Side-chain choices for an antibody Fv against a bacterial ATP synthase subunit

A lysine at the end of a strand, its long, charged side chain set among acidic and hydrophobic residues, is the landmark of this site. It belongs to a bacterial protein containing the N-terminal domain of the ATP synthase F1 delta/epsilon subunit, the target for an antibody Fv. All structures and binding effects described here were computed rather than measured.

Target sequence: MIIKLVLPYRTILDQPVDKISAPGTEGHFQVLPRHIDVVWSLQPGIMTLTSDNLETYYAIQRGTLVKEGDTVYVSTLQAVKGESLEKLHQTLSENYQQQDEREKKANDVLVKLETDTIRRFMEIES

Starting design: VH: QVQLVQSGAEVKKPGASVKVSCKAFGYTFTDYYMHWVRQAPGQGLEWVGWIDLGSGQTRYAQKFQGRVTMTRDTSISTAYMELSRLRSDDTAVYYCARQGVDGSTGMDSWGQGTMVTVSS VL: DIQMTQSPSSVSASVGDRVTIACQASQYISSFLNWYQQRPGKAPQLLIYKASNLQSGVPSRFSGSGSGTDFTLTINSLQPEDFATYYCQQSYSRRLTFGGGTKLEIK

Predicted complex (target, then binder):
């Protein structure tokens, strides 16, 4: 299974992965290689990637996860690779969850990113 | 300008340990894996392991598990590989090589190599 | 571990020839295959990453292709500096492996 972690202007991950654990708006969920194709909405939280029994951690913002065959696209406004879970939790509370005016501007960018992600999923079905 | 500079050649006896250093210049050290790759005289390339220079996480080739330790000092942008209980078949050139942590490219910069000779 | 098999182990060719080198993985690796050139007495250099992408500064006479388990490096119109050993390497697993190498010699 391949993960592509996409920010508004660049891809910051393009690598093999065995399992993705992600913060969905309806709860934490896991994606495995044989999982059916899906679209999930993400809330701010910690995404965990597992490859060859090694875990890596990313603090992510709101966004969308799309599994499209063997590839999982994760589109989010921000993602920070963590050295520890403690620092990632602090990143979430300081930078991702406490926003007012910045959230309004970010919504326009996020809508476009989600639209492009969903369009790719719809093109596979058409 | 990206550059990796390794420590000088080493001559060791069987049973000893060796520690090779690799100092990085010209880029953000903690955004990369550092790989160690060795080449015995007249032989091909053999991957020894990698270290995530940001987190300190490591993965080693199975044949070196328990004999190799990879570390780094981020304050001086230097990676280290220590190989213990040396044998004559550990005689090789040891290279350090960087790879971006995004996983999208290969080992795009290599050190000059460090010759390690193990003889009685 | 994923085993990488290169063929041929050596090849003799003339300046201006086209050469192809094959690399086969023991299991599926998608496109996570890299190619390196090593000239005698020098450190290896990255030529191709992710099967088909030329590294910056690599001449366009080099190309890579393949996906899954079967990969090819092609050198069009060999130059004198191309006589070297070539290695494939998979990065699909967290434990990386190299192919055995292909030595390209002047005929």
């Amino acid at each position: 299974m391949i993960i592509k972690l996409v920010l508004p202007y660049r891809t910051i991950l393009d690598q093999p992965v065995d399992k993705i654990s992600a913060p969905g708006t309806e709860g934490h969920f896991q994606v495995l290689p044989r999982h059916i194709d899906v679209v999930w909405s993400l809330q701010p939280g910690i995404m965990t990637l597992t490859s060859d029994n090694l875990e890596t951690y990313y603090a992510i913002q709101r966004g969308t996860l799309v599994k499209e065959g063997d590839t999982v696209y994760v589109s989010t406004l921000q993602a920070v690779k963590g050295e520890s879970l403690e620092k990632l939790h602090q990143t979430l509370s300081e930078n991702y969850q406490q926003q007012d005016e910045r959230e309004k501007k970010a919504n326009d960018v996020l809508v476009k990113l989600e639209t492009d992600t969903i369009r790719r999923f719809m093109e596979i079905e058409s | 300008q990206v550059q990796l500079v390794q420590s000088g050649a080493e001559v060791k006896k069987p049973g000893a340990s060796v520690k090779v250093s690799c100092k990085a210049f010209g880029y953000t050290f903690t955004d990369y894996y550092m790989h160690w790759v060795r080449q015995a005289p007249g032989q091909g390339l053999e991957w020894v392991g990698w270290i995530d220079l940001g987190s300190g996480q490591t993965r080693y080739a199975q044949k070196f598990q328990g004999r190799v330790t990879m570390t780094r000092d981020t304050s001086i942008s230097t990676a280290y590989m220590e190989l213990s209980r040396l044998r004559s078949d550990d005689t090789a050139v040891y290279y350090c090589a960087r790879q971006g942590v995004d996983g999208s490219t290969g080992m795009d910069s290599w050190g000059q190599g460090t010759m390690v000779t193990v003889s009685s | 571990d994923i085993q990488m098999t290169q063929s041929p182990s050596s090849v003799s060719a003339s300046v201006g020839d086209r050469v192809t080198i094959a690399c086969q993985a023991s299991q599926y690796i998608s496109s996570f295959l890299n190619w390196y050139q090593q000239r005698p007495g020098k450190a290896p250099q990255l030529l191709i990453y992710k099967a088909s992408n030329l590294q910056s500064g690599v001449p366009s006479r080099f190309s890579g292709s393949g996906s899954g388990t079967d990969f090819t490096l092609t050198i069009n119109s060999l130059q004198p500096e191309d006589f070297a050993t070539y290695y494939c390497q998979q990065s699909y697993s967290r434990r990386l492996t190299f192919g055995g190498g292909t030595k390209l010699e002047i005929k």

Numbering is sequential along each chain and follows no antibody scheme. In the starting model, that lysine, target Lys81, formed a salt bridge with VH Asp52. Other CDR-H2 residues met target Asp52, Leu54 and Glu55, while CDR-H3 and the VL loops lay mainly along the target strand running from Ile12 to Pro16. Each variant was made from the running best, initially the starting design, and compared with it.

1. Per the model, VL p.Tyr92Ile in CDR-L3 probably lowered affinity sharply. The tyrosine had rested against target Pro16, and with isoleucine the complex could not be placed reliably. Aromatic faces pair well with proline rings, a fit that a shorter, branched side chain presumably could not reproduce. The starting design was kept.

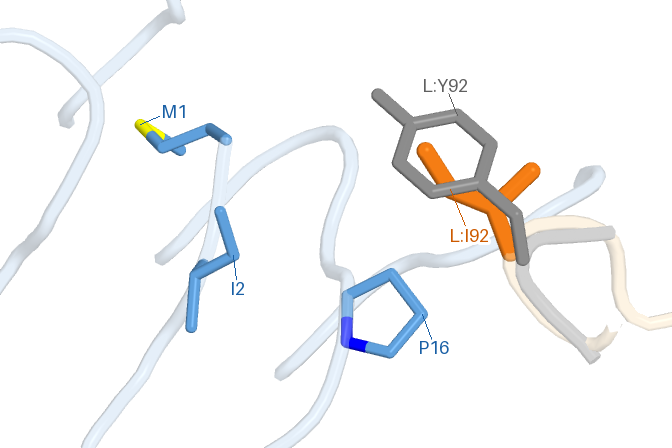
VL p.Tyr92Ile near target Met1, Ile2 and Pro16, with the old side chain gray, the new one orange and target residues blue. These views use one predicted model apiece and draw its polar contacts as dashes; the text counts only contacts that most of the models share.

2. Binding-wise, the VH p.Gln57Ser variant was predicted to be impaired. This CDR-H2 glutamine had hydrogen-bonded to the backbone of target Glu55. Serine is also polar but may have been too short to span the gap, although the variant gave no dependable structure in which to check. Glutamine stayed.

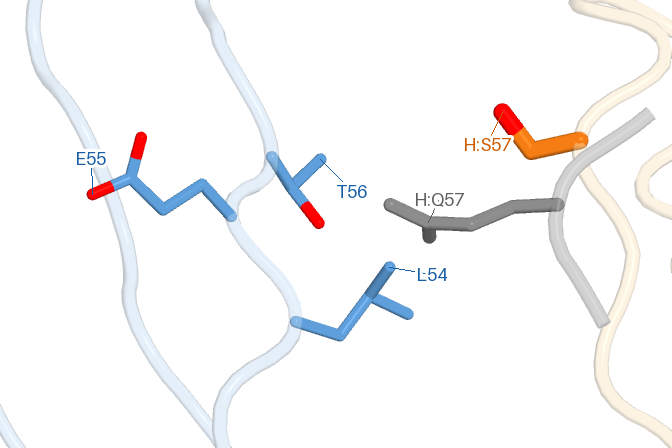
VH p.Gln57Ser beside target Leu54, Glu55 and Thr56.

3. With VL p.Lys50Ser in CDR-L2, modelled engagement with the target likely faded severely. The lysine had formed a salt bridge with target Asp14, and the serine variant's placement was uncertain. A small, neutral side chain offers neither the reach nor the charge for that pairing, which plausibly explains the loss. Lysine was retained.

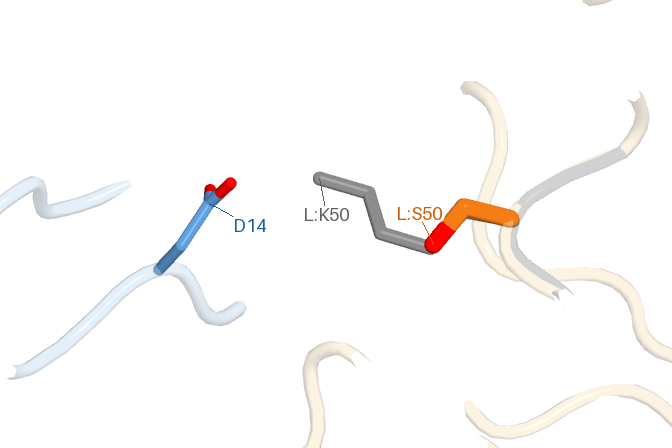
VL p.Lys50Ser, overlaid on the earlier design's pose, with target Asp14.

4. VH p.Arg59Lys in CDR-H2 probably reduced affinity, according to the model. Arginine had hydrogen-bonded to the backbone of target Asp52 and lain against that residue and target Leu54. Lysine preserved the charge but yielded no trustworthy pose, suggesting that arginine's flat, hydrogen-bonding guanidinium group mattered beyond its charge. The running best did not change.

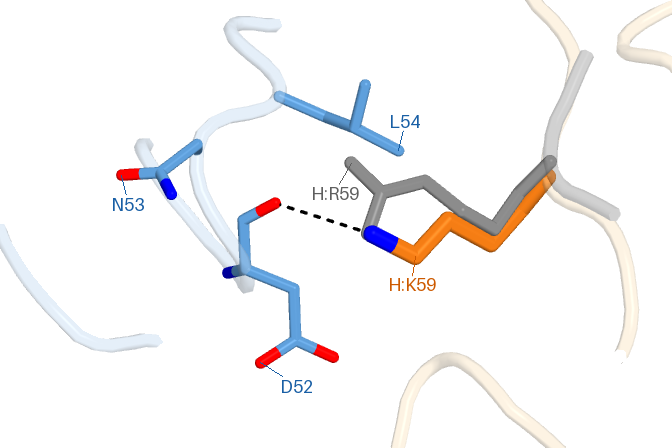
VH p.Arg59Lys beside target Asp52, Asn53 and Leu54.

5. For the VH p.Gly54Leu variant, predicted binding was improved. This CDR-H2 glycine had only grazed target Glu83, whereas leucine settled against target Lys81, Gly82 and Glu83. Even charged residues have hydrocarbon stems, and leucine probably helped by covering these and the adjoining backbone. Elsewhere, VH Ser104 gained contact with target Asp14, and VL Lys50 came near the like charge of target Lys4, a possible cost. This variant became the running best.

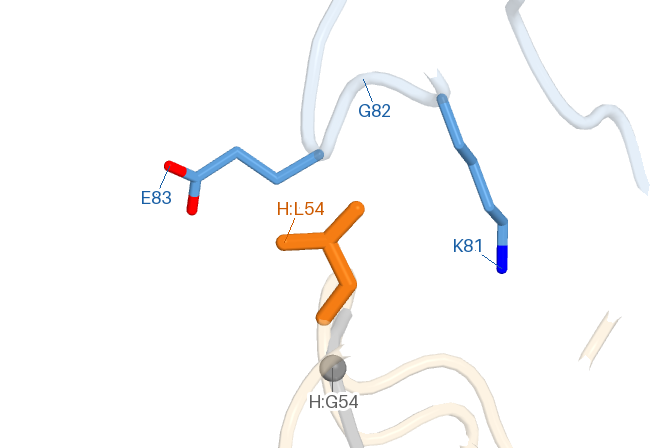
VH p.Gly54Leu with target Lys81, Gly82 and Glu83.

6. With VH p.Leu54Ala, computed engagement likely fell away steeply. Leucine's contacts with target Lys81, Gly82 and Glu83 gave way to a complex that could not be modelled with confidence. Like glycine, alanine was presumably too small to cover this patch where the target's strand becomes a loop. Leucine was carried forward.

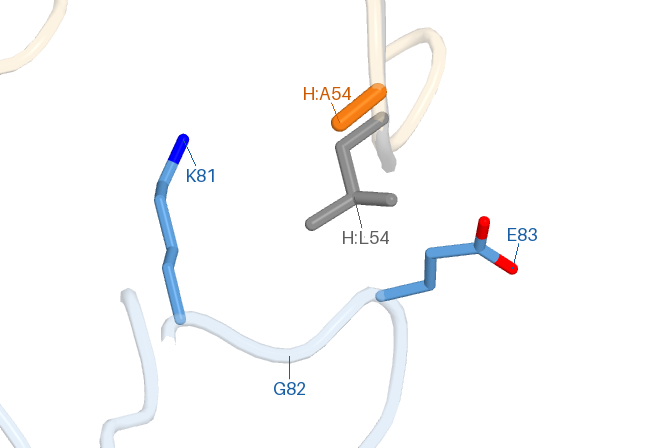
VH p.Leu54Ala with target Lys81, Gly82 and Glu83.

7. Per the model, VL p.Phe32Lys in CDR-L1 probably cost a great deal of affinity. Phenylalanine had spread across target Ile2, Asp14, Gln15 and Pro16, and no reliable arrangement emerged for lysine. Despite the nearby target aspartate, a flexible cation seems to have been a poor replacement for a broad hydrophobic ring. Phenylalanine remained.

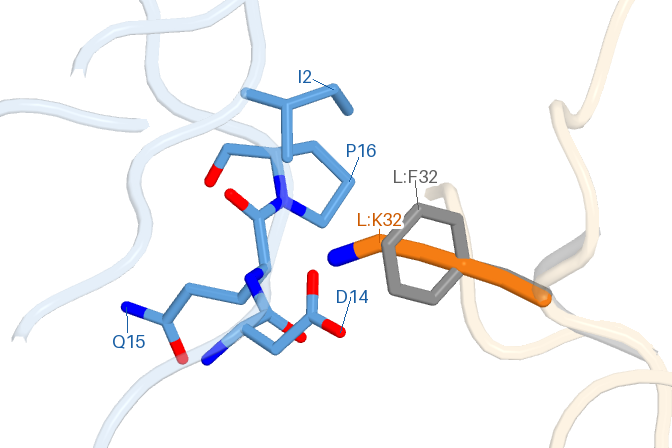
VL p.Phe32Lys, overlaid on the earlier design's pose, with target Ile2, Asp14, Gln15 and Pro16.

8. Binding-wise, the VH p.Asp52Glu variant was predicted to be heavily impaired. The CDR-H2 aspartate had made the salt bridge to target Lys81, and glutamate left the docking uncertain. Since the charge was the same, the extra methylene may have pushed the carboxylate out of position or crowded its neighbours. Aspartate was kept.

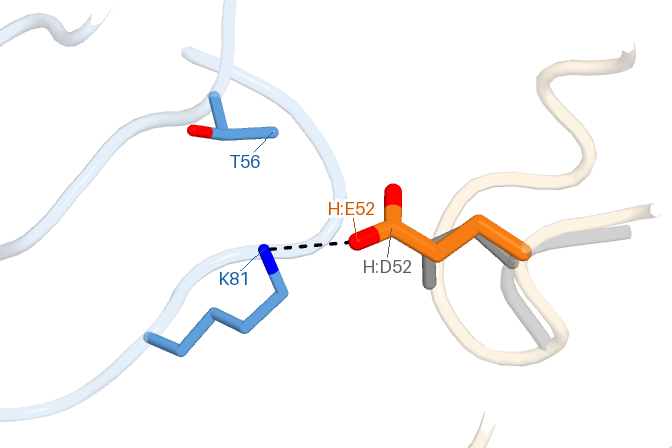
VH p.Asp52Glu near target Thr56 and Lys81.

9. The VL p.Arg94Tyr variant's engagement likely weakened greatly in the model. In the running best, this CDR-L3 arginine had leaned on target Asp52, but tyrosine produced no convincing pose. A flexible, positive side chain plausibly suited that acidic loop better than a rigid, neutral ring, even without a salt bridge. The substitution was dropped.

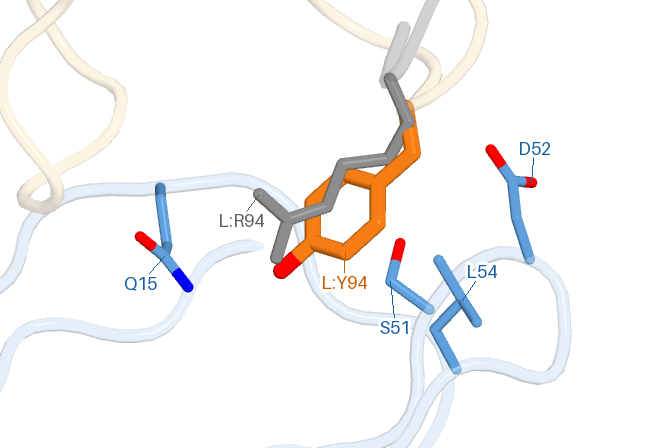
VL p.Arg94Tyr among target Gln15, Ser51, Asp52 and Leu54.

10. By the model's estimate, VH p.Gly103Arg in CDR-H3 probably left affinity about the same. Glycine had just brushed target Asp14 and Gln15. Arginine lay along target Gln15 and hydrogen-bonded to target Ser51 and the backbone of target Pro16. Next door, VH Asp102 gained contact with target Leu13 and Asp14, and bonded to the latter's backbone through its side chain instead of its own backbone. The added contacts brought no clear benefit, perhaps because ordering and desolvating an arginine is costly. The substitution was not adopted.

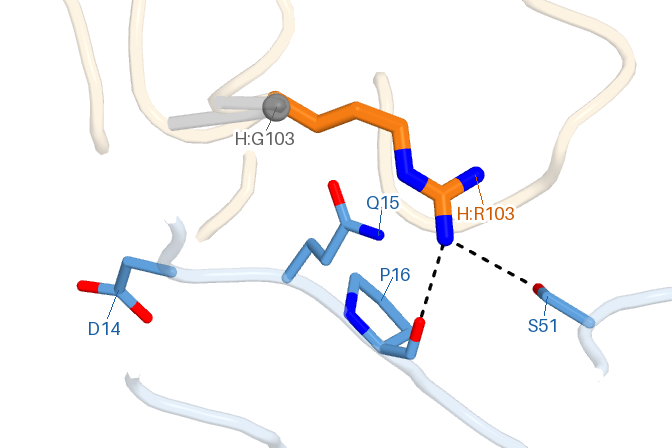
VH p.Gly103Arg with target Asp14, Gln15, Pro16 and Ser51.

11. For the VH p.Ser55Tyr variant, computed binding was much poorer. The small CDR-H2 serine had sat against target Glu83, while the tyrosine variant could not be positioned with any certainty. There may have been too little room for an aromatic ring beside this target loop. Serine stayed.

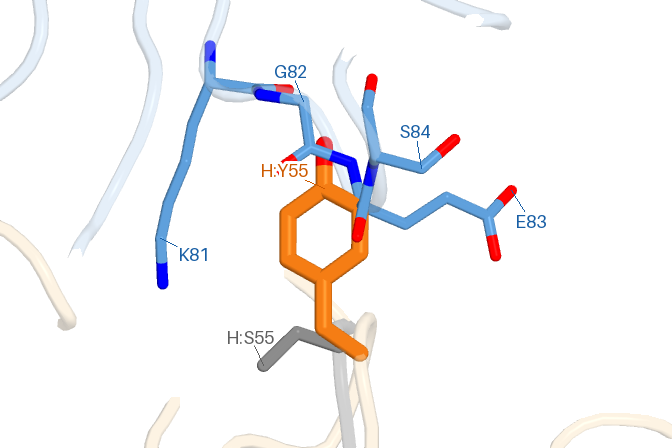
VH p.Ser55Tyr, overlaid on the earlier design's pose, with target Lys81, Gly82, Glu83 and Ser84.

12. With VH p.Tyr33Trp in CDR-H1, predicted engagement likely faded. Tyrosine had made only glancing contact with target Lys81, and tryptophan held no consistent contact with the target. VH Asp102 gained contact with target Leu13 and VL Lys50 was no longer close to target Lys4, but VH Ser104 lost touch with target Asp14. The larger ring may have shifted the neighbouring loops without contributing anything itself. Tyrosine was retained.

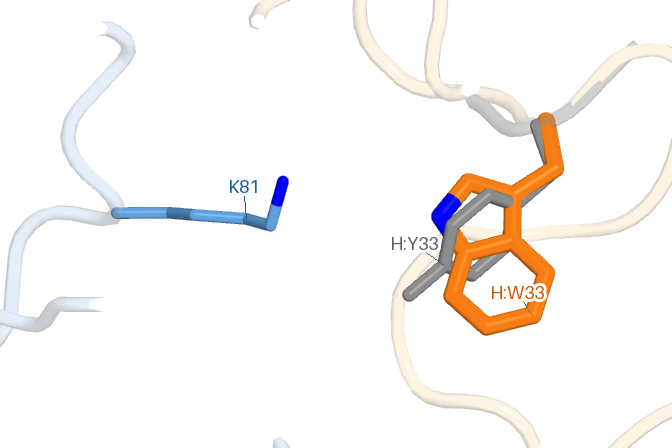
VH p.Tyr33Trp near target Lys81.

13. Per the model, VH p.Tyr33Gly probably lowered affinity drastically. No well-defined complex resulted, and the tyrosine's faint contact with target Lys81 hardly explains so large a loss. Taken with the tryptophan result, it suggests that a ring of this size supported the surrounding loops. The running best was unchanged.

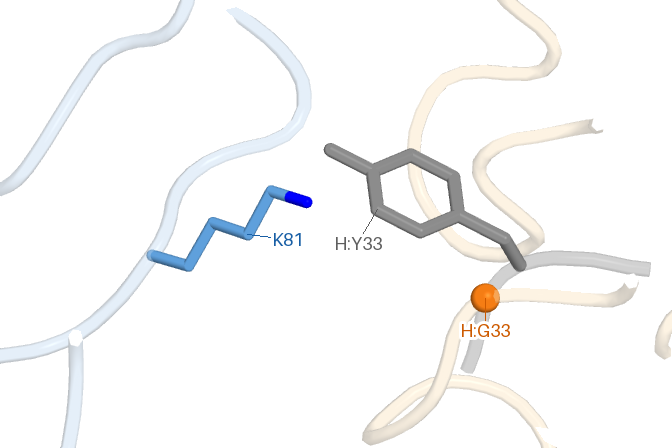
VH p.Tyr33Gly near target Lys81.

14. Binding-wise, the VH p.Gly103Gln variant was predicted to be improved. Where glycine had skimmed target Asp14 and Gln15, glutamine nestled against target Gln15 and hydrogen-bonded to it through its own backbone. VH Asp102 again reached target Leu13 and switched its hydrogen bond with the backbone of target Asp14. Arginine had prompted those shifts too, so the advantage may have come from the new backbone bond or from a shorter, neutral side chain. This variant became the running best, with VH Leu54 retained.

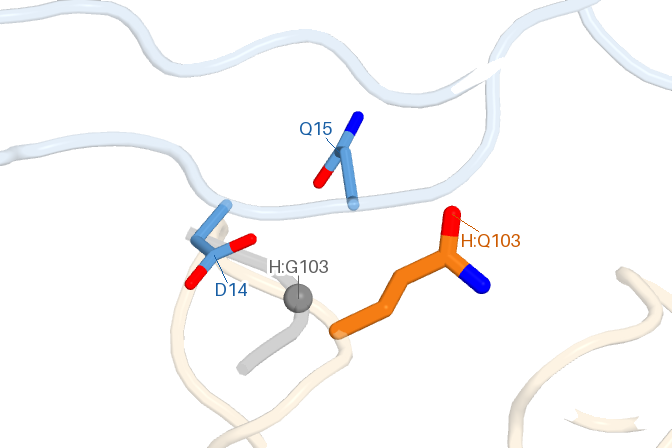
VH p.Gly103Gln beside target Asp14 and Gln15.

15. The VH p.Val101Ile variant's modelled engagement likely intensified greatly. This CDR-H3 valine had contacted only target Lys81, whereas isoleucine, one carbon larger, also reached target Leu13 and Tyr58. It probably filled a hydrophobic recess while preserving valine's branched shape. Elsewhere, VH Ser104 met target Gln15, and VL Lys50 and VL Arg94 gained hydrogen bonds to the backbones of target Asp14 and Pro16, respectively, consistent with a closer overall fit. The substitution joined the running best.

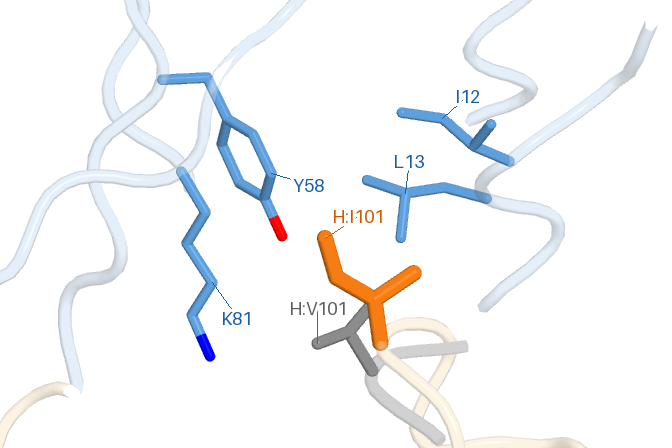
VH p.Val101Ile among target Ile12, Leu13, Tyr58 and Lys81.

16. VH p.Leu54Tyr probably reduced affinity by a wide margin, according to the model. Tyrosine touched target Lys81, Gly82 and Glu83 just as leucine had, and VH Arg59 gained contact with target Asp52, so the contacts do not explain the decline. A rigid ring may simply have matched this surface less well. Leucine was kept.

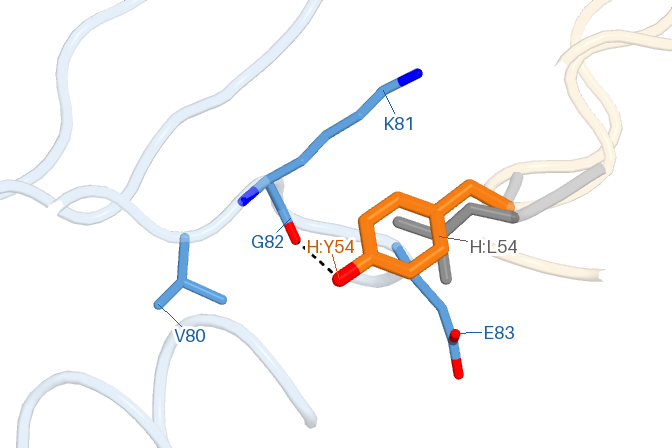
VH p.Leu54Tyr with target Val80, Lys81, Gly82 and Glu83.

The best design overall was variant 15, which combined VH p.Gly54Leu, p.Val101Ile and p.Gly103Gln with an unchanged VL. It was predicted to bind far better than the starting design, and its interface was modelled with confidence.

Final design: VH: QVQLVQSGAEVKKPGASVKVSCKAFGYTFTDYYMHWVRQAPGQGLEWVGWIDLLSGQTRYAQKFQGRVTMTRDTSISTAYMELSRLRSDDTAVYYCARQGIDQSTGMDSWGQGTMVTVSS VL: DIQMTQSPSSVSASVGDRVTIACQASQYISSFLNWYQQRPGKAPQLLIYKASNLQSGVPSRFSGSGSGTDFTLTINSLQPEDFATYYCQQSYSRRLTFGGGTKLEIK

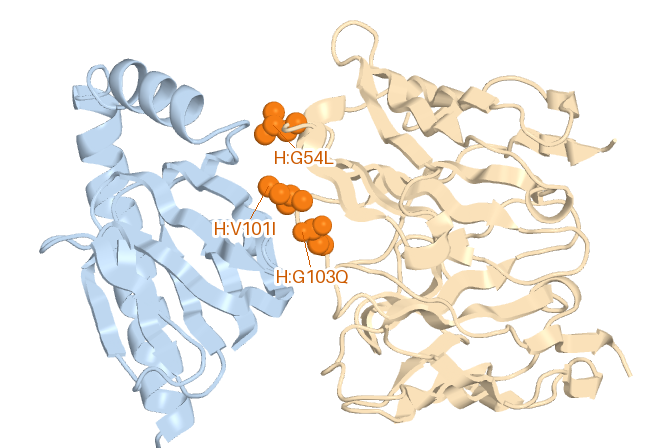
The whole final complex, with the target pale blue, the binder pale orange and side chains that differ from the start as orange spheres.

Around target Lys81, the predictions favored closely sized side chains: aspartate at VH 52 for the salt bridge, leucine at VH 54 to cover the adjoining loop, and isoleucine at VH 101 to reach target Leu13 and Tyr58. Tyrosine at VH 33, which hydrogen-bonded to target Lys81 in the final model, and a small serine at VH 55 completed this group.

Along target Asp14 to Pro16, they favored lysine at VL 50 for its salt bridge, aromatic rings at VL 32 and VL 92 against the proline, and glutamine at VH 103. Near target Asp52 and Leu54, they preferred long polar side chains, with arginine at VH 59 and VL 94 and glutamine at VH 57. VH Trp50, Asp102 and Ser104 also contacted the target but were never varied.

The predictions disfavored removing the aromatic rings or the salt-bridging lysine, shrinking VH 54 or VH 57, and adding bulky rings at VH 54 or VH 55 or a larger one at VH 33. Even charge-preserving substitutions at VH 52 and VH 59 fared worse. In these models, the target rewarded side chains of fitting length and shape, and a matching charge or extra contacts alone were not enough.